The surface this binder covers is a largely helical patch of a TetR-like transcriptional regulator domain protein from Pseudovibrio, where leucines and phenylalanines lie among polar and charged side chains. The binder is a 71-residue miniprotein with an opening loop and two helices.

Target sequence: MPEQTTKRGRPQNTELTRQILSTTLNTLAKNGYHGTSTQQIAELTGTSKQALYRRWPNKAALALEALRYGFRQVPPVYPGMSSFQNDLLEAVTGILTALHDTPLGTAWLTLLAEPSLAEELTLIEGEQRTHFRQIFVYWNTTASMEASIDQLLGFVFFTSLVRGRKPSLREITELIQSVISRS

Starting binder: MERDLEGLPPDVRELVLVMREVAEEFVEFARSRGVKIESEPDAVRVFSSFYAEIVARARERFAALKAARAR

A model of the two together, with the target as the first chain:
Amino acid sequence: MPEQTTKRGRPQNTELTRQILSTTLNTLAKNGYHGTSTQQIAELTGTSKQALYRRWPNKAALALEALRYGFRQVPPVYPGMSSFQNDLLEAVTGILTALHDTPLGTAWLTLLAEPSLAEELTLIEGEQRTHFRQIFVYWNTTASMEASIDQLLGFVFFTSLVRGRKPSLREITELIQSVISRS
Amino acid sequence: MERDLEGLPPDVRELVLVMREVAEEFVEFARSRGVKIESEPDAVRVFSSFYAEIVARARERFAALKAARAR
């Protein structure tokens, strides 16, 4: 068994940031937005409320960054390793897995219930659209690209957030085949 | 299988129910315009095409319901 060499002491700034954001995401999912406080997050992560406020001036800023962090944990798709269909399958499956197997989906819903966050949530959703655009651009399949991405993201949103269910591989494959046959 | 609605925070549960209500209205509108919706995959395709509109309308309706209860 290989020996693991780990530095002793406090987590580095990056590791503490990761812990704060992942803790915030989980708390949003469990307690809702109004049931989440910066004091609670500070206690859970072994930091102070003052330290949190220096980085995130209010709960909304912290919550939105936690949501971005949750989406950043979705494994990246590097287009061109296989096929257009397989690249889309990886992208859709990756985000669905994150929405269902982590607090991300419920945390996203919790923030969607806050009208004051609507503009910022639209920006975060746009970041996800960009990941799909990179796949379409790589495979030079940009005719009807935005309509196709609407279908893919709409499927993800509807099944995960509205229906609350993880679609089967067959459902995902059939959606992707439909999208590809249009192009 | 499906995410348990009772495990969600109360405001989140209500938003989900409003989103489902709005989504059903889009399905009924599509049917009235002659779109064949005979299976769950057909319904999913309709919802997917309108997801941004469904979310926007659901947020508006949810906000209006909350305002009415505060009166």

Every structure and outcome here comes from prediction, not measurement. Each mutant carries one swap and is compared with the template, the best design so far.

In the binder's first helix, V12 rests against the target's L109 and T110. What is the predicted binding outcome of V12->T?

Result: An improvement, and this mutant becomes the template. Threonine keeps both contacts and adds a hydrogen bond to T110. It probably helps by offering a polar partner in nearly the same shape as valine.

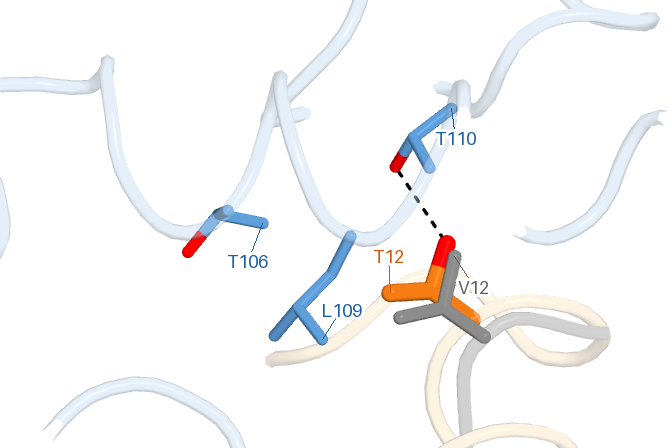
V12->T, with the old side chain gray, the new one orange, and target residues T106, L109 and T110 blue. Here and below, any dashes link polar atoms that lie close in one sampled model; the discussion ignores those that don't recur across predictions.

One turn along, the binder's V16 also meets target L109. Does V16->I improve the modelled fit at the interface?

Result: No, predicted binding worsens, so valine stays. Isoleucine reaches no new partner, and binder V44 loses touch with target T159. There may be little room for the extra carbon.

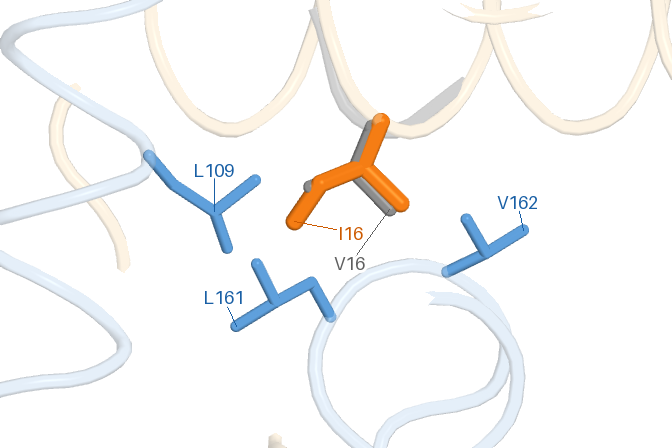
V16->I beside target L109, L161 and V162.

E40, in the binder's second helix, forms salt bridges with target R163 and R165. Would you classify E40->Q as affinity-enhancing, affinity-reducing or neutral in the prediction?

Result: Neutral, and the template stands. Glutamine only grazes R163, while binder Y51 gains contacts with target F158 and L161. Either the salt bridges contribute little, or shifts elsewhere offset their loss.

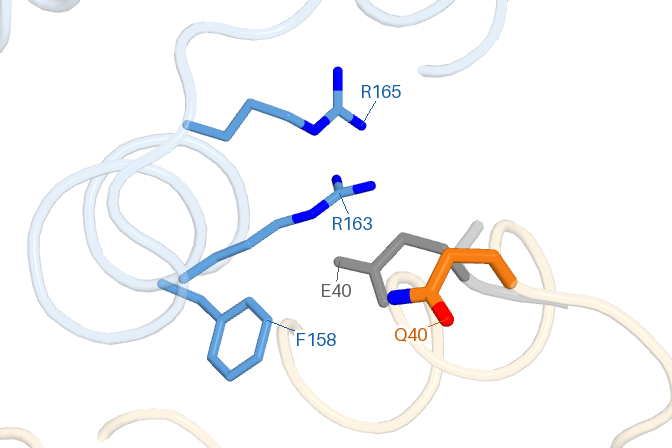
E40->Q with target F158, R163 and R165.

From the first helix, binder R20 lies against target V162 and R163 and hydrogen-bonds to their backbone. Were the binder to carry R20->V, how would it fare?

Result: Likely worse than the template, which keeps arginine. Valine just brushes V162, and binder R3 and E24 lose polar contacts too. A short hydrocarbon cannot replace those backbone bonds, which plausibly explains the decline.

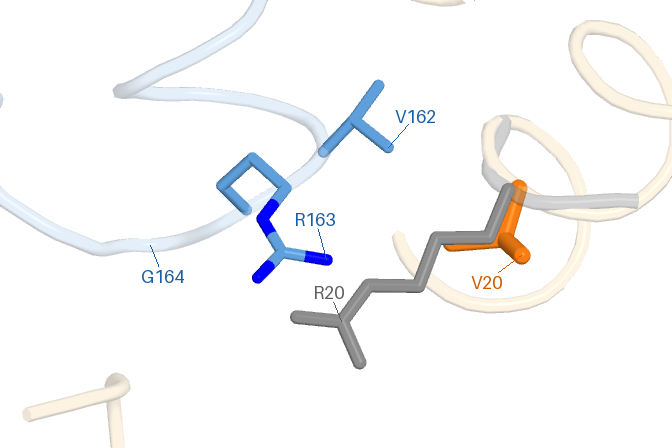
R20->V near target V162, R163 and G164.

In the binder's opening loop, L8 leans on target T106. What does the prediction give for L8->M?

Result: An improvement, and the swap is carried forward. Methionine only skims target T106 and L109, so its own contacts hardly explain the gain. The loop may settle differently: binder M1 and R3 gain hydrogen bonds to target K166 and S160, respectively, though R3 loses one to T106.

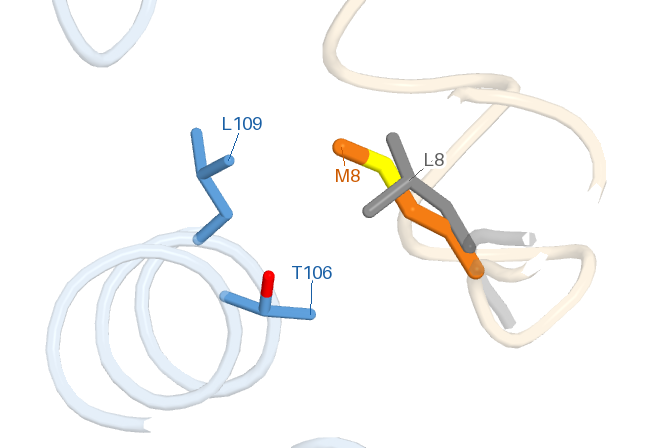
L8->M next to target T106 and L109.

F47, in the binder's second helix, sits against target F158. Does F47->Q improve complementarity in the model?

Result: Yes, predicted binding improves, and this mutant is the new template. Glutamine still touches F158 and adds a hydrogen bond to target R163. A slimmer, polar side chain may suit this border between ring and charge better than a second ring does.

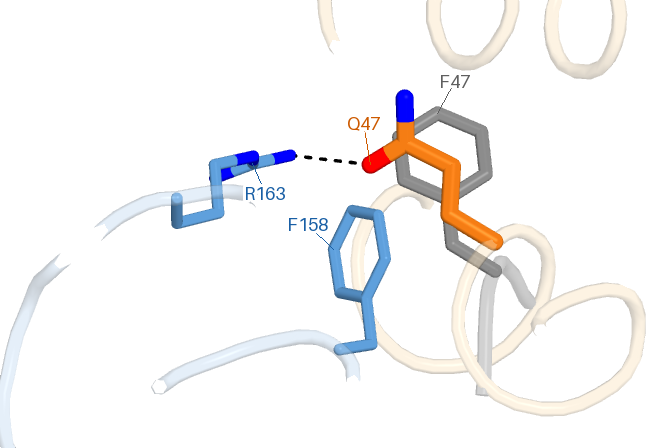
F47->Q with target F158 and R163.

On the same helix, binder V44 contacts target F155. Is V44->L expected to enhance affinity, reduce it or leave it alone?

Result: It is predicted to be neutral, so valine remains. Leucine reaches target F158 and T159 as well as F155, but touching more residues brings no evident advantage.

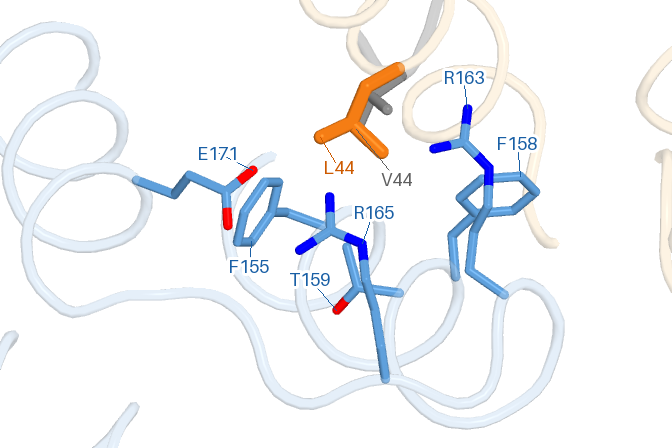
V44->L among target residues including F155, F158 and T159.

The binder's L15, in the first helix, nestles against target L112 and A113. How would a mutant carrying L15->F fare?

Result: Likely on par with the template, which is retained. The ring meets the same two residues, suggesting that leucine already supplies the hydrophobic contact this spot can use.

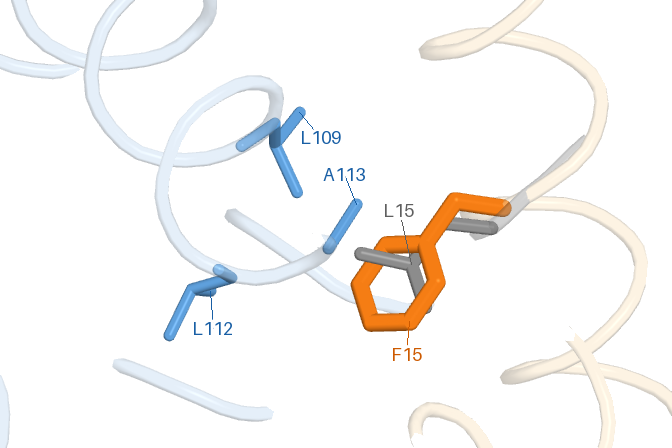
L15->F beside target L109, L112 and A113.

Binder T12 touches target L109 and T110 and hydrogen-bonds to the latter. What is the computed binding outcome of T12->H?

Result: A reduction, so threonine stays. Histidine also bonds to T110 but loses L109, and binder P9 parts from target A29, K30 and N31. The bulkier ring probably disturbs the seating of the neighbouring loop.

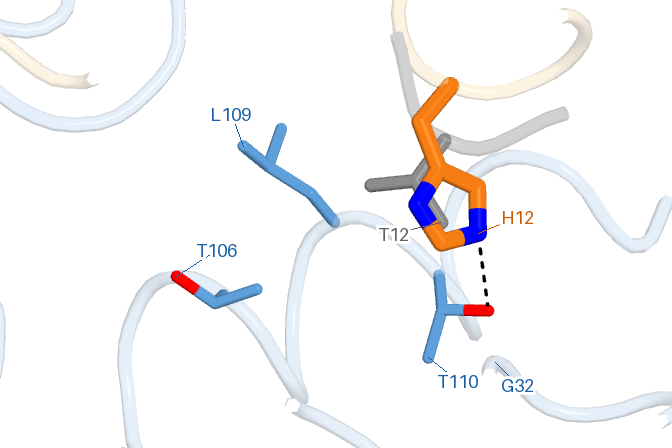
T12->H with target G32, T106, L109 and T110.

A43, in the binder's second helix, has no consistent contact with the target. Does A43->I improve the modelled interface?

Result: No, predicted binding is essentially unchanged, and alanine is kept. Isoleucine finds no lasting partner either, so its added bulk presumably goes unused.

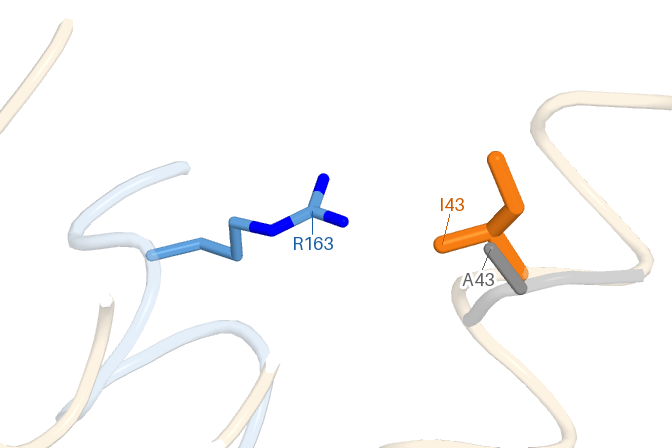
A43->I shown with target R163.

At the tip of the binder's opening loop, M1 lightly brushes target G164, R165 and K166. How would you classify the predicted effect of M1->S on affinity?

Result: Neutral, and the swap is set aside. Serine makes similarly faint contact with those residues and with target H100. This side chain seems too loosely engaged to matter much.

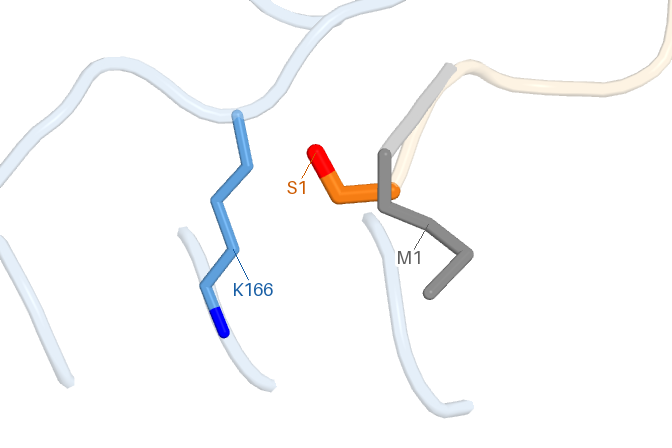
M1->S near target K166.

Consider again the binder's T12, with its packing against target L109 and its hydrogen bond to T110. Were the binder to carry T12->N, how would it compare?

Result: Likely level with the template, which keeps threonine. Asparagine preserves those interactions and adds a hydrogen bond to the backbone of target T106. Taken with valine and histidine, this suggests that the position favors a side chain both polar and compact.

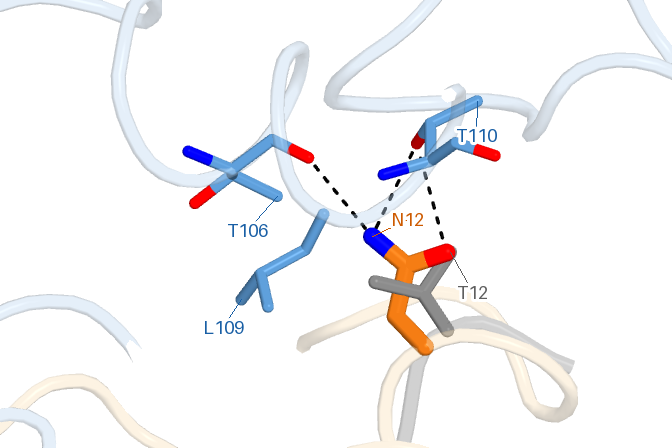
T12->N beside target T106, L109 and T110.

Binder L15 still lies against target L112 and A113. Does L15->W give a better modelled fit?

Result: No, predicted binding is about the same, and leucine remains. Tryptophan keeps both partners, packs against target L109 and hydrogen-bonds to its backbone. Meanwhile binder T12 loses L109, and binder R3 loses some contacts, so gains and losses may cancel.

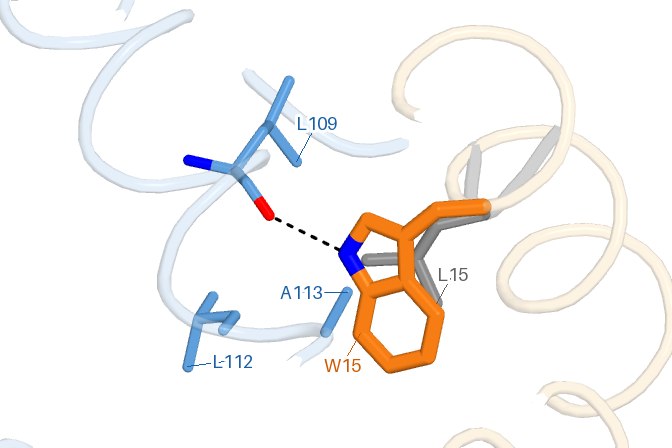
L15->W with target L109, L112 and A113.

In the second helix, binder Q47 touches target F158 and hydrogen-bonds to R163. Would you expect Q47->N to be affinity-enhancing, affinity-reducing or neutral?

Result: Neutral in the prediction, so glutamine stays. The shorter asparagine keeps the F158 contact without the bond to R163. That bond is therefore unlikely to be the whole reason glutamine outranks phenylalanine; replacing the ring with a smaller polar group may matter more.

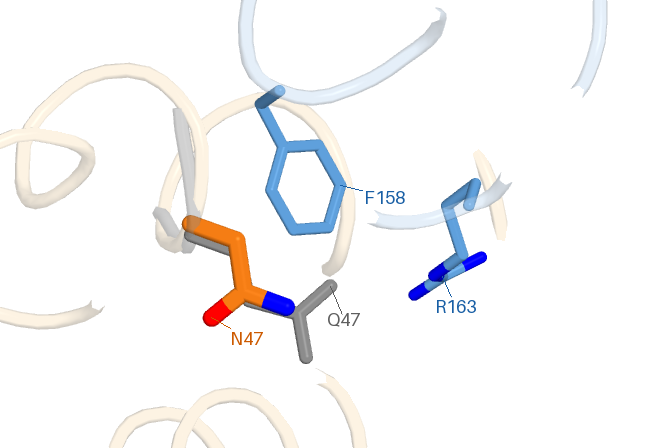
Q47->N next to target F158 and R163.

Next along the helix, binder S48 rests on target F155. How would the binder fare with S48->Y?

Result: Likely on par with the template, and the swap is not kept. Tyrosine spreads over target G154, F155, F158 and L175, but binder V44 loses F155 and binder I54 loses F158. The ring may largely take over surface that its neighbours already cover.

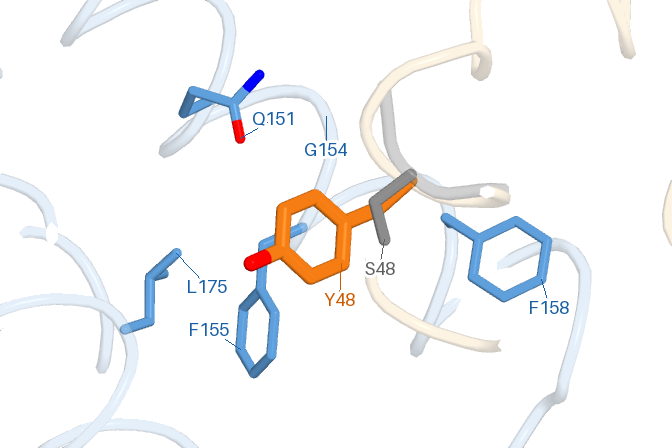
S48->Y among target Q151, G154, F155, F158 and L175.

The best design in the series is thus L8->M + V12->T + F47->Q. It ranks far above the start, and its interface is predicted with confidence.

Final binder: MERDLEGMPPDTRELVLVMREVAEEFVEFARSRGVKIESEPDAVRVQSSFYAEIVARARERFAALKAARAR

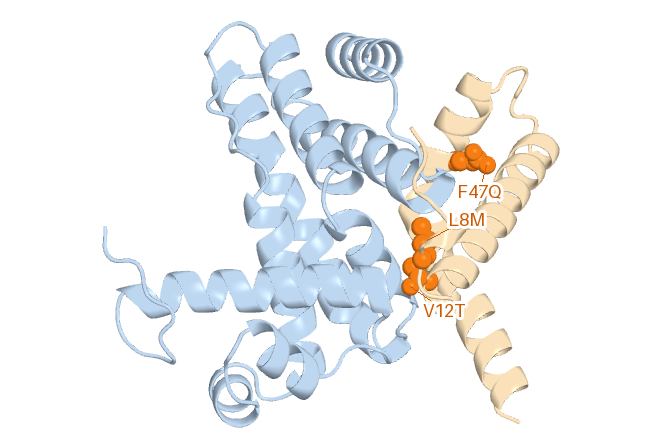
The whole final complex, with the target pale blue, the binder pale orange, and side chains that differ from the start as orange spheres.

What, then, does this target want from a binder? In the modelled complex, binder positions 12, 15 and 16 cover target L109, T110, L112 and A113, while positions 44, 47, 48, 51 and 54 cover target F155, F157 and F158. Binder R3, R20 and R59 hold the target's backbone through hydrogen bonds, though only R20 is tested here.

The predictions favor a compact hydrogen-bonding residue, threonine or asparagine, at binder position 12, and an amide over phenylalanine at 47. They also prefer methionine to leucine at 8, valine at 16, and arginine's long polar reach at 20. They count against histidine at 12, isoleucine at 16 and valine at 20. The charge at 40 appears dispensable, and larger side chains at 15, 43, 44 and 48 are tolerated but bring no predicted gain, even where they touch more of the target.